# Reading an antibody–ferredoxin interface, swap by swap

The target is a ferredoxin from Actinomycetes: MGDRWQVEVDRGVCIGSGMCVNHAPDGFVLDSARQSHPRTPQSDANEPTLTAAEGCPVEAILITLATTGEPVFPPEE

The starting antibody Fv has a heavy chain (HC) and a light chain (LC), each numbered sequentially: VH: EVQLVQSGAEVKKPGSSVKVSCKASGGTYTVQISSWVRQAPGQGLEWMGGIIENKGTPNYAQKFQGRVTITADESTSTAYMELSSLRSEDTAVYYCARALFTVVSYGVSWGQGTLVTVSS VL: NFMLTQPHSVSESPGKTVTISCTRSSGRFRKQTAYWYQQRPGSAPTTVIYRADERASGVPDRFSGSIDSSSNSASLTISGLKTEDEADYYCQSFDFRRFIAVFGGGTKLTVL

A model of the two together, with the target as the first chain:
Amino acid sequence: MGDRWQVEVDRGVCIGSGMCVNHAPDGFVLDSARQSHPRTPQSDANEPTLTAAEGCPVEAILITLATTGEPVFPPEE
Amino acid sequence: EVQLVQSGAEVKKPGSSVKVSCKASGGTYTVQISSWVRQAPGQGLEWMGGIIENKGTPNYAQKFQGRVTITADESTSTAYMELSSLRSEDTAVYYCARALFTVVSYGVSWGQGTLVTVSS
Amino acid sequence: NFMLTQPHSVSESPGKTVTISCTRSSGRFRKQTAYWYQQRPGSAPTTVIYRADERASGVPDRFSGSIDSSSNSASLTISGLKTEDEADYYCQSFDFRRFIAVFGGGTKLTVL
Repeated sequence: MGDRWQVEVDRGVCIGSGMCVNHAPDGFVLDSARQSHPRTPQSDANEPTLTAAEGCPVEAILITLATTGEPVFPPEE
Repeated sequence: EVQLVQSGAEVKKPGSSVKVSCKASGGTYTVQISSWVRQAPGQGLEWMGGIIENKGTPNYAQKFQGRVTITADESTSTAYMELSSLRSEDTAVYYCARALFTVVSYGVSWGQGTLVTVSS
Repeated sequence: NFMLTQPHSVSESPGKTVTISCTRSSGRFRKQTAYWYQQRPGSAPTTVIYRADERASGVPDRFSGSIDSSSNSASLTISGLKTEDEADYYCQSFDFRRFIAVFGGGTKLTVL
């Protein structure tokens, strides 16, 4: 039983590097403007998505618990 | 490895403008951020502003807002910085620093610097 | 905006270890924002550390970096000091939301 995650990409921060798609191709996609989007806004907790968030050069990816809104990544302010 | 080559040294009079170029060669990247940093004699590094080249949106340090213009030409891999209303305190070495990203990594390279001397 | 504070100078003997601190005044000093540059006299800066703790190509293993979230600081550590390490060292950090960068004031390392 894993947690449910809400996944967001901060559009103001994302630079379009493509690293998230490289780490988690099933979790993220780039649009024609190279803006990253989660393929689905919620998913079960999974390692590739966390790896993508941790690996983003500008930390544009936010992950929270879907049920409580508590942060998963970044882990605290 | 990416190499950055800047335009040559310039001597300018107060009140004029200078435009410094920074050409990248070599390397492969998907996105780049170009920054301009100056260093007055005996002083530290001072960030002037930067541009995310594929978005075309520049931003400037408050101190230079209104006097600096940063642009990029993706077709020639060249970034530019123009500083207007020059005064003697603008005498400095001007560096470009470019952050270059791939889908797996990134790095920051520095140009050789461009001396701009402002004297009457 | 935020400021980065470095000691003005540090010195240590050859073969020893020195640590240069860089404290960020506001906003969390995140790993992805922390960079270190070396500048020898008369030369352009060169990158030493990316992302708080990753060495740039060609940088010796005796250079290392870290972040301490409790003090909101980044550190550059140089072990096995050599006379060729004498240089100015600058930290840099970003505010990604505002797209601004800030440099520390620089630290002059003397190896005596």

All structures and binding outcomes here are computational predictions, and none has been measured.

## Mutant 1: HC V103K, HC Y106N, LC R28T

In the starting design, our first lead, HC V103 rests on target G18 and HC Y106 on target P57. LC R28 hydrogen-bonds to the target's E76 backbone and lies against E77. Once these swaps are made, binding is expected to fall sharply.

The mutant has no reliable placement, so its contacts cannot be read. Putting charged or polar groups in place of nonpolar packing is a plausible cost, but no single swap can be blamed. The start remains the current lead.

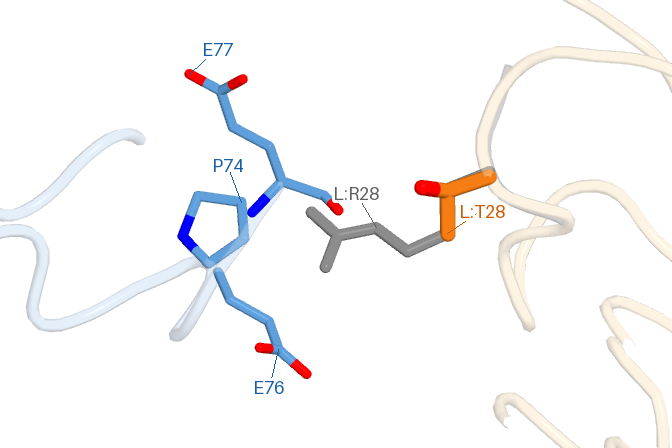
LC R28T is overlaid on the earlier design's pose, with the old side chain gray, the new one orange, and target P74, E76 and E77 blue. The close-ups each come from a single predicted structure, whose polar contacts are dashed; the description keeps to bonds found in a majority of the models.

## Mutant 2: HC K55L, HC S105E, LC R28L

HC K55 hydrogen-bonds to the target's C14 backbone, HC S105 grazes target M19, and LC R28 meets target E76 and E77. As for this trio, the binder is predicted to end up binding far worse.

No dependable complex emerges, and the swaps are dropped. Leucine cannot replace the side-chain hydrogen bonds of lysine or arginine, and each swap makes the binder more negative against an acidic target.

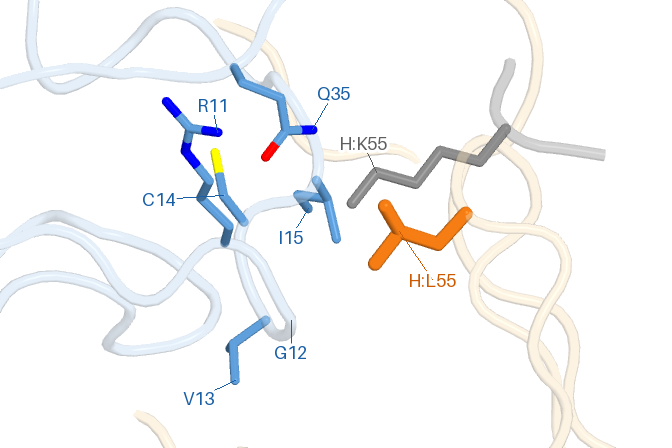
HC K55L is shown with target R11 through I15 and Q35.

## Mutant 3: HC N54H, HC V104T

HC N54 only brushes target I15, as HC V104 does target M19 and N22. By the model's reckoning, this mutant is a stronger binder, and it becomes the current lead.

HC H54 hydrogen-bonds to the target's I15 backbone and leans on R34, while the HC T30 backbone gains a hydrogen bond to that same arginine. HC T104 stays marginal. Histidine, whose flat ring can both pack and hydrogen-bond, is the likelier contributor, though it is not tested alone.

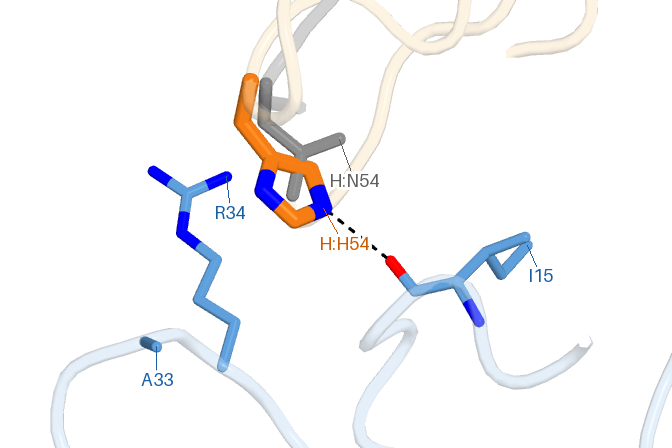
HC N54H is shown with target I15, A33 and R34.

## Mutant 4: HC V31I, HC H54Q, LC Q32K

HC V31 sits against target I15 and G16, and HC H54 engages target I15 and R34. LC Q32 hydrogen-bonds to the target's E54 backbone and touches P57 and E59. The way I read the prediction, this set is a large loss for binding.

The model cannot settle on a pose, so the lead stands. Lysine might seem suited to nearby glutamates, but glutamine's partner is the backbone, so fit may matter more than charge. Losing the histidine ring or crowding target I15 could also contribute.

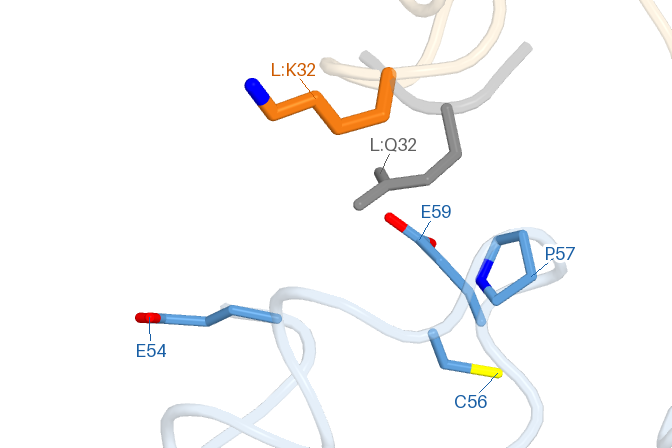
LC Q32K is overlaid on the earlier design's pose beside target E54, C56, P57 and E59.

## Mutant 5: HC H54N, HC P58T

HC H54 spans target I15 and R34, while HC P58 has no lasting target contact. On a quick pass, the pair seems to hurt predicted binding, and it is not kept.

HC N54 still bonds to the target's I15 backbone, but the packing on R34 disappears, as does HC T30's bond to it. HC V103 also leaves target N22. New contacts from HC K55 to target R11 and LC F96 to target P57 apparently do not compensate, suggesting that histidine's value lies in its packing.

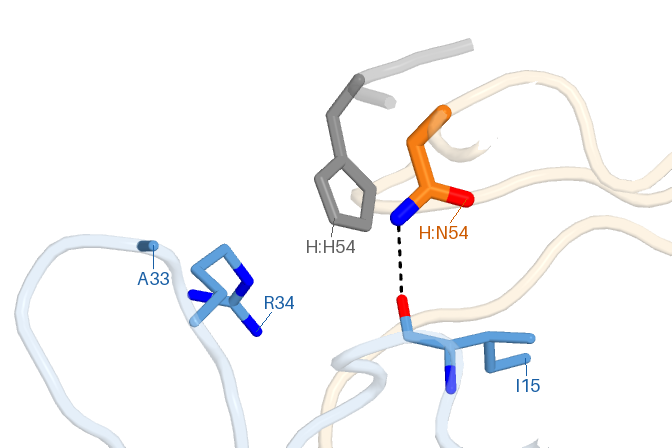
HC H54N is shown with target I15, A33 and R34.

## Mutant 6: HC V103L, LC R28G, LC R51H

In the current lead, HC V103 contacts target G18 and N22, LC R28 lies along target E77, and LC R51 skims target E54 and G55. This mutant's modelled engagement with the target fades steeply.

Its position is too uncertain to inspect, and the lead is unchanged. Leucine may be too long for a spot so near the target's backbone, and removing the arginines probably weakens attraction to the glutamates.

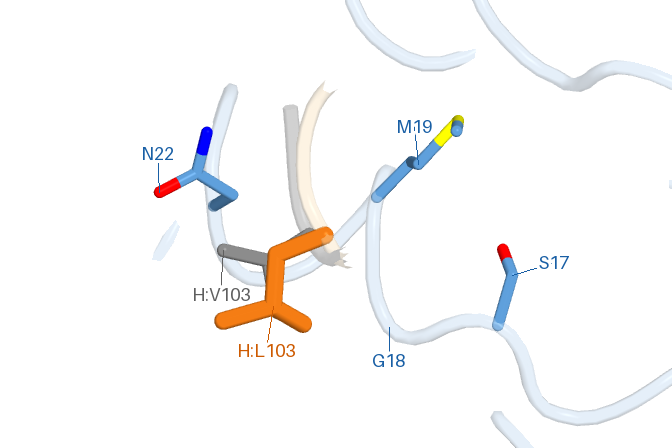
HC V103L is shown with target S17, G18, M19 and N22.

## Mutant 7: LC Q32R, LC R97E

LC Q32 holds the target's E54 backbone beside P57 and E59. LC R97 forms a salt bridge with target D10 and rests on V13. With both swaps in place, binding is expected to drop far below that of the current lead.

There is no trustworthy pose, and neither swap is kept. Arginine may overshoot the space glutamine fills, while glutamate would face target D10 with a like charge.

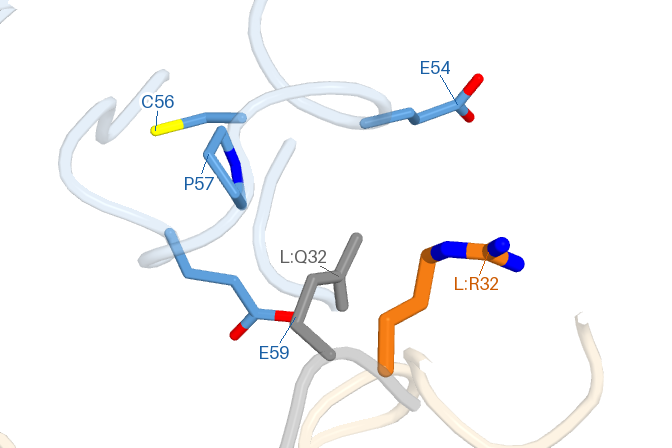
LC Q32R is shown with target E54, C56, P57 and E59.

## Mutant 8: HC H54N, HC V103A

HC H54 meets target I15 and R34, and HC V103 covers target G18 and N22. As for these smaller side chains, the binder ends up binding worse in the prediction, so the lead holds.

HC N54 now only grazes target C14 and I15, and HC A103 scarcely reaches target M19 and N22. HC T30 loses its bonds to target S17 and R34, and HC F101 leaves target S17. Although HC K55 and LC R28 gain contacts, both swaps appear to give up useful packing.

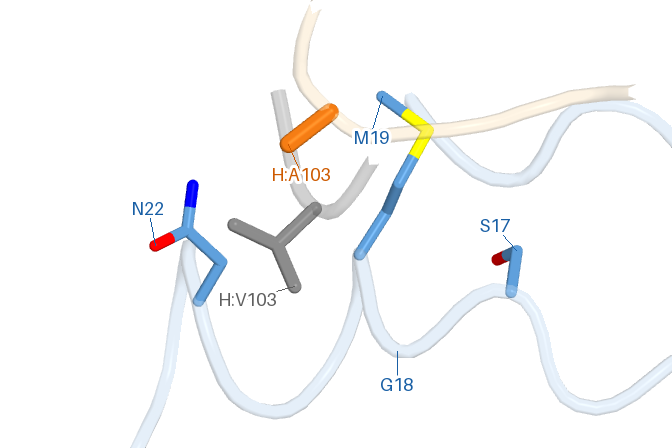
HC V103A is shown with target S17, G18, M19 and N22.

## Mutant 9: LC F96I, LC R97E

LC F96 lies against target V58, while LC R97 pairs with target D10 and touches V13. By the model's reckoning, this mutant is a weaker binder than the current lead, which stays.

LC I96 shifts to target V13, and LC E97 finds no steady partner. HC V31 gains contact with target S17, and LC R51 with target E54 and G55. The charge reversal is a reasonable suspect, since it also appears in mutant 7, but the lost aromatic ring may matter too.

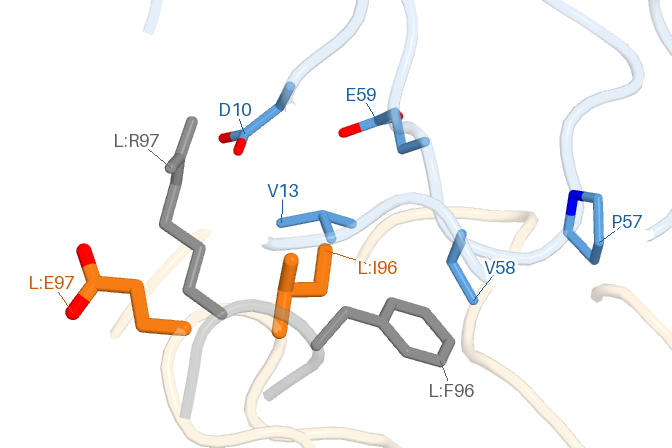
LC F96I and LC R97E are shown with target D10, V13, P57, V58 and E59.

## Mutant 10: HC V31T, HC F101I, HC S105Y

HC V31 contacts target I15 and G16, HC F101 spans target I15, S17 and P57, and HC S105 brushes target M19. As I see it, the set is a predicted gain for binding, and it becomes the current lead.

HC I101 keeps target I15 and P57, but neither HC T31 nor HC Y105 makes steady contact. Elsewhere, HC Q32 and HC H54 settle against target I15, and HC I52 against target V13. HC T30 loses its hydrogen bonds to target S17 and R34, and HC H54 its bond to target I15. Better nonpolar packing may outweigh those losses, though the contacts do not reveal which swap is responsible.

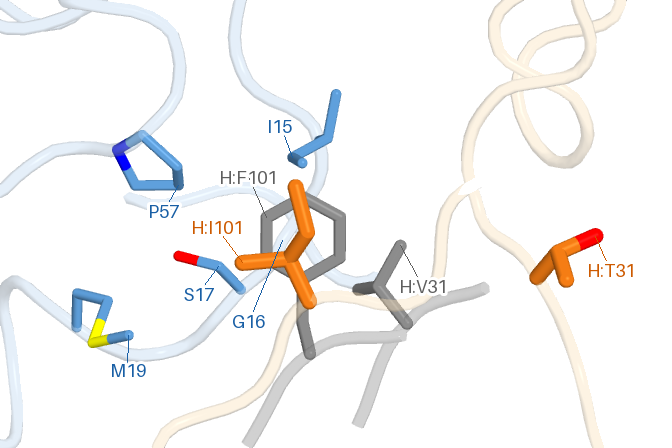
HC F101I and HC V31T are shown with target I15, G16, S17, M19 and P57.

## Mutant 11: HC H54Y, HC V103L, LC Q32W

HC H54 now rests on target I15 and R34, and HC V103 on target G18, M19 and N22. LC Q32 bonds to the target's E54 backbone amid C56, P57 and E59. The mutant's computed engagement fades dramatically.

No convincing arrangement is found, and the swaps are discarded. Each enlarges a residue already in close contact, so crowding is a likely cause.

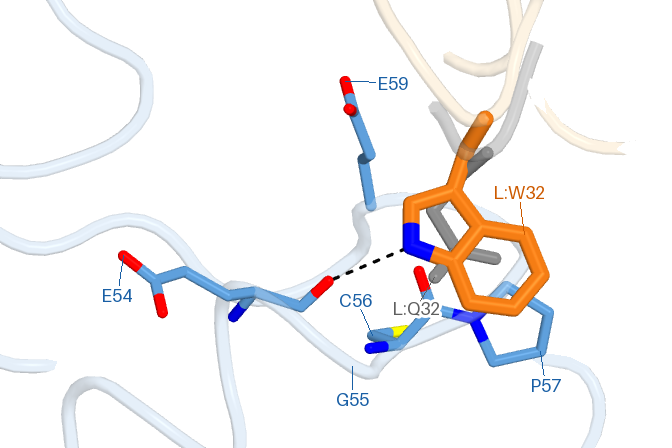
LC Q32W is shown with target E54 through P57 and E59.

## Mutant 12: LC R30Q, LC R51K

LC R30 lies against target E59 and forms salt bridges with it and E77, while LC R51 just reaches target M19. At a quick look, the pair seems to hurt predicted binding badly, leaving the lead in place.

LC Q30 still touches and hydrogen-bonds to target E59, but a neutral amide cannot form salt bridges. LC K51 has no stable contact, and HC K55 loses its bond to the target's C14 backbone. The missing charge at LC 30 is the simplest explanation, although that swap is not isolated.

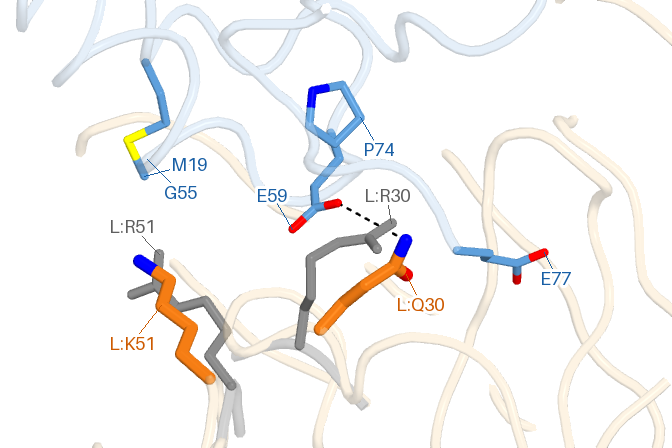
LC R30Q and LC R51K are shown with target M19, G55, E59, P74 and E77.

## Mutant 13: HC K55Q, LC F96L, LC R97M

HC K55 hydrogen-bonds to the target's R11 and C14 backbones and to Q35. LC F96 covers target V58 and E59, while LC R97 now only skims target V13, L62 and P74. Once these swaps are applied, binding is expected to decrease greatly.

The complex cannot be placed with confidence, so the lead carries on. Glutamine is shorter than lysine and uncharged, and probably cannot sustain the same hydrogen-bond network. The LC swaps also remove a ring and another positive charge.

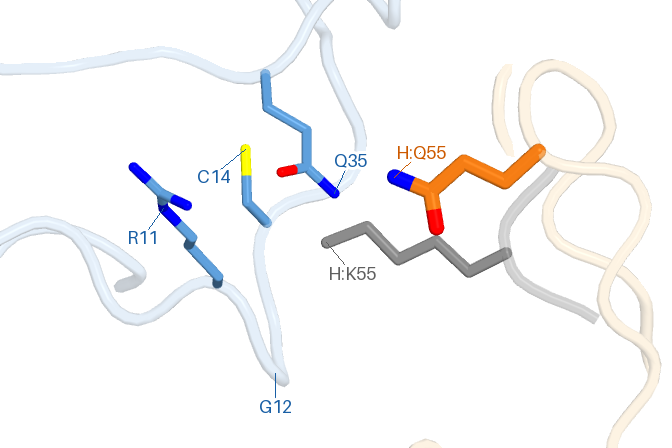
HC K55Q is shown with target R11, G12, C14 and Q35.

## Mutant 14: HC I33P, LC G27D, LC R97Y

HC I33 presses on target I15. LC G27 lightly meets target E77, as LC R97 does target V13, L62 and P74. As for this combination, modelled binding ends up much worse, and it is set aside.

Without a credible pose, the reasons are guesses. Proline may distort the binder's backbone beside target I15, aspartate may repel target E77, and tyrosine removes a positive charge.

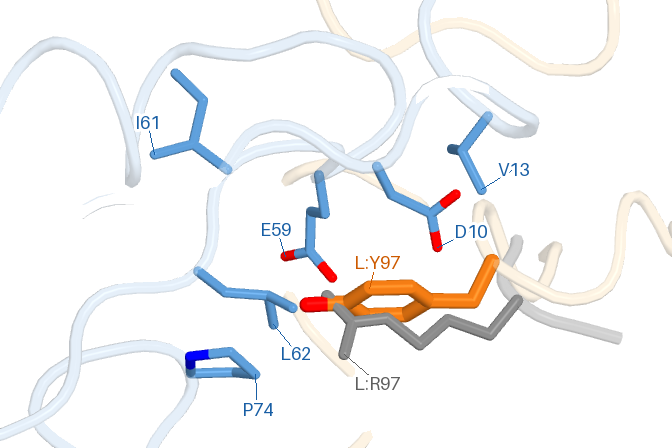
LC R97Y is overlaid on the earlier design's pose beside target D10, V13, E59, I61, L62 and P74.

## Mutant 15: HC I101F, HC V103P, LC F96Y

HC I101 touches target I15 and P57, HC V103 target G18, M19 and N22, and LC F96 target V58 and E59. By the model's reckoning, this mutant binds more strongly and takes over as the current lead.

HC F101 and HC P103 keep the same partners, while LC Y96 retains only target E59, so the contacts do not explain the gain. Proline may stiffen the loop while filling about as much space as valine. Phenylalanine's return also cautions against crediting isoleucine for mutant 10.

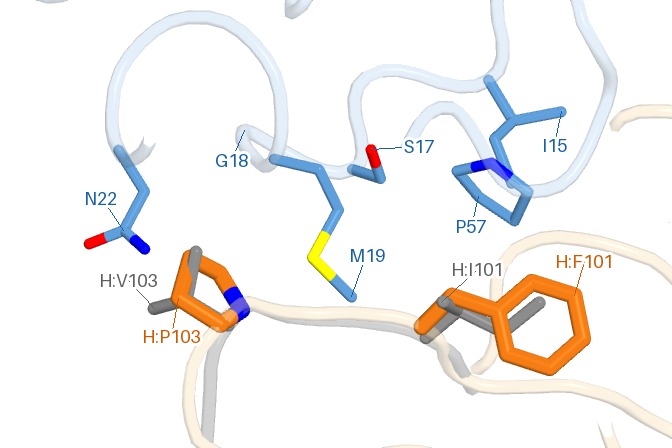
HC V103P and HC I101F are shown with target I15, S17, G18, M19, N22 and P57.

## The resulting design

Mutant 15 is the best design overall, predicted to bind far better than the start and with a confidently modelled interface. It carries HC V31T, N54H, V103P, V104T and S105Y, plus LC F96Y.

Its sequence is: VH: EVQLVQSGAEVKKPGSSVKVSCKASGGTYTTQISSWVRQAPGQGLEWMGGIIEHKGTPNYAQKFQGRVTITADESTSTAYMELSSLRSEDTAVYYCARALFTPTYYGVSWGQGTLVTVSS VL: NFMLTQPHSVSESPGKTVTISCTRSSGRFRKQTAYWYQQRPGSAPTTVIYRADERASGVPDRFSGSIDSSSNSASLTISGLKTEDEADYYCQSFDYRRFIAVFGGGTKLTVL

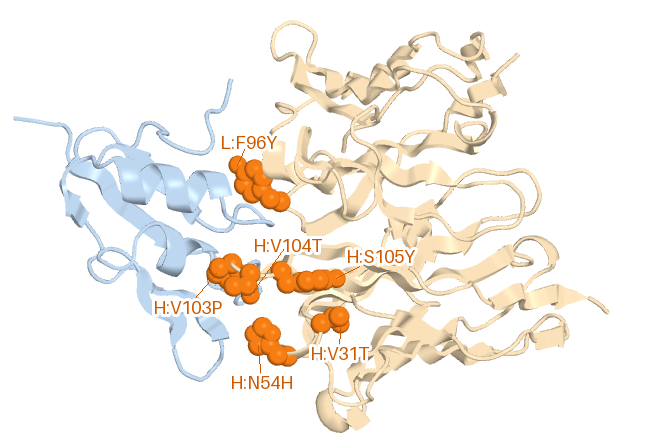
The whole final complex shows the target in pale blue and the binder in pale orange, with side chains that differ from the start as orange spheres.

## What this target wants from a binder

The predictions favor a largely nonpolar cradle around target I15, built from HC I33, I52 and F101 with help from HC Q32 and H54. HC 101 accepts phenylalanine or isoleucine and joins the aromatic HC Y106 in covering target P57. At HC 103, compact valine or proline suits target G18, M19 and N22, whereas mutants carrying alanine, leucine or lysine all fare worse.

Polar contacts surround this core. The favored residues are histidine at HC 54 against target R34, which also pairs with HC E74, and lysine at HC 55 for the target's R11 and C14 backbones and Q35. Glutamine at LC 32 suits the target's E54 backbone, while arginine at LC 30 and an aromatic ring at LC 96 meet target E59.

The predictions argue against stripping positive charge from these positions, adding acidic residues near the target's carboxylates, or putting long or bulky side chains at LC 32. Because every mutant combines swaps, each single-position preference remains an inference.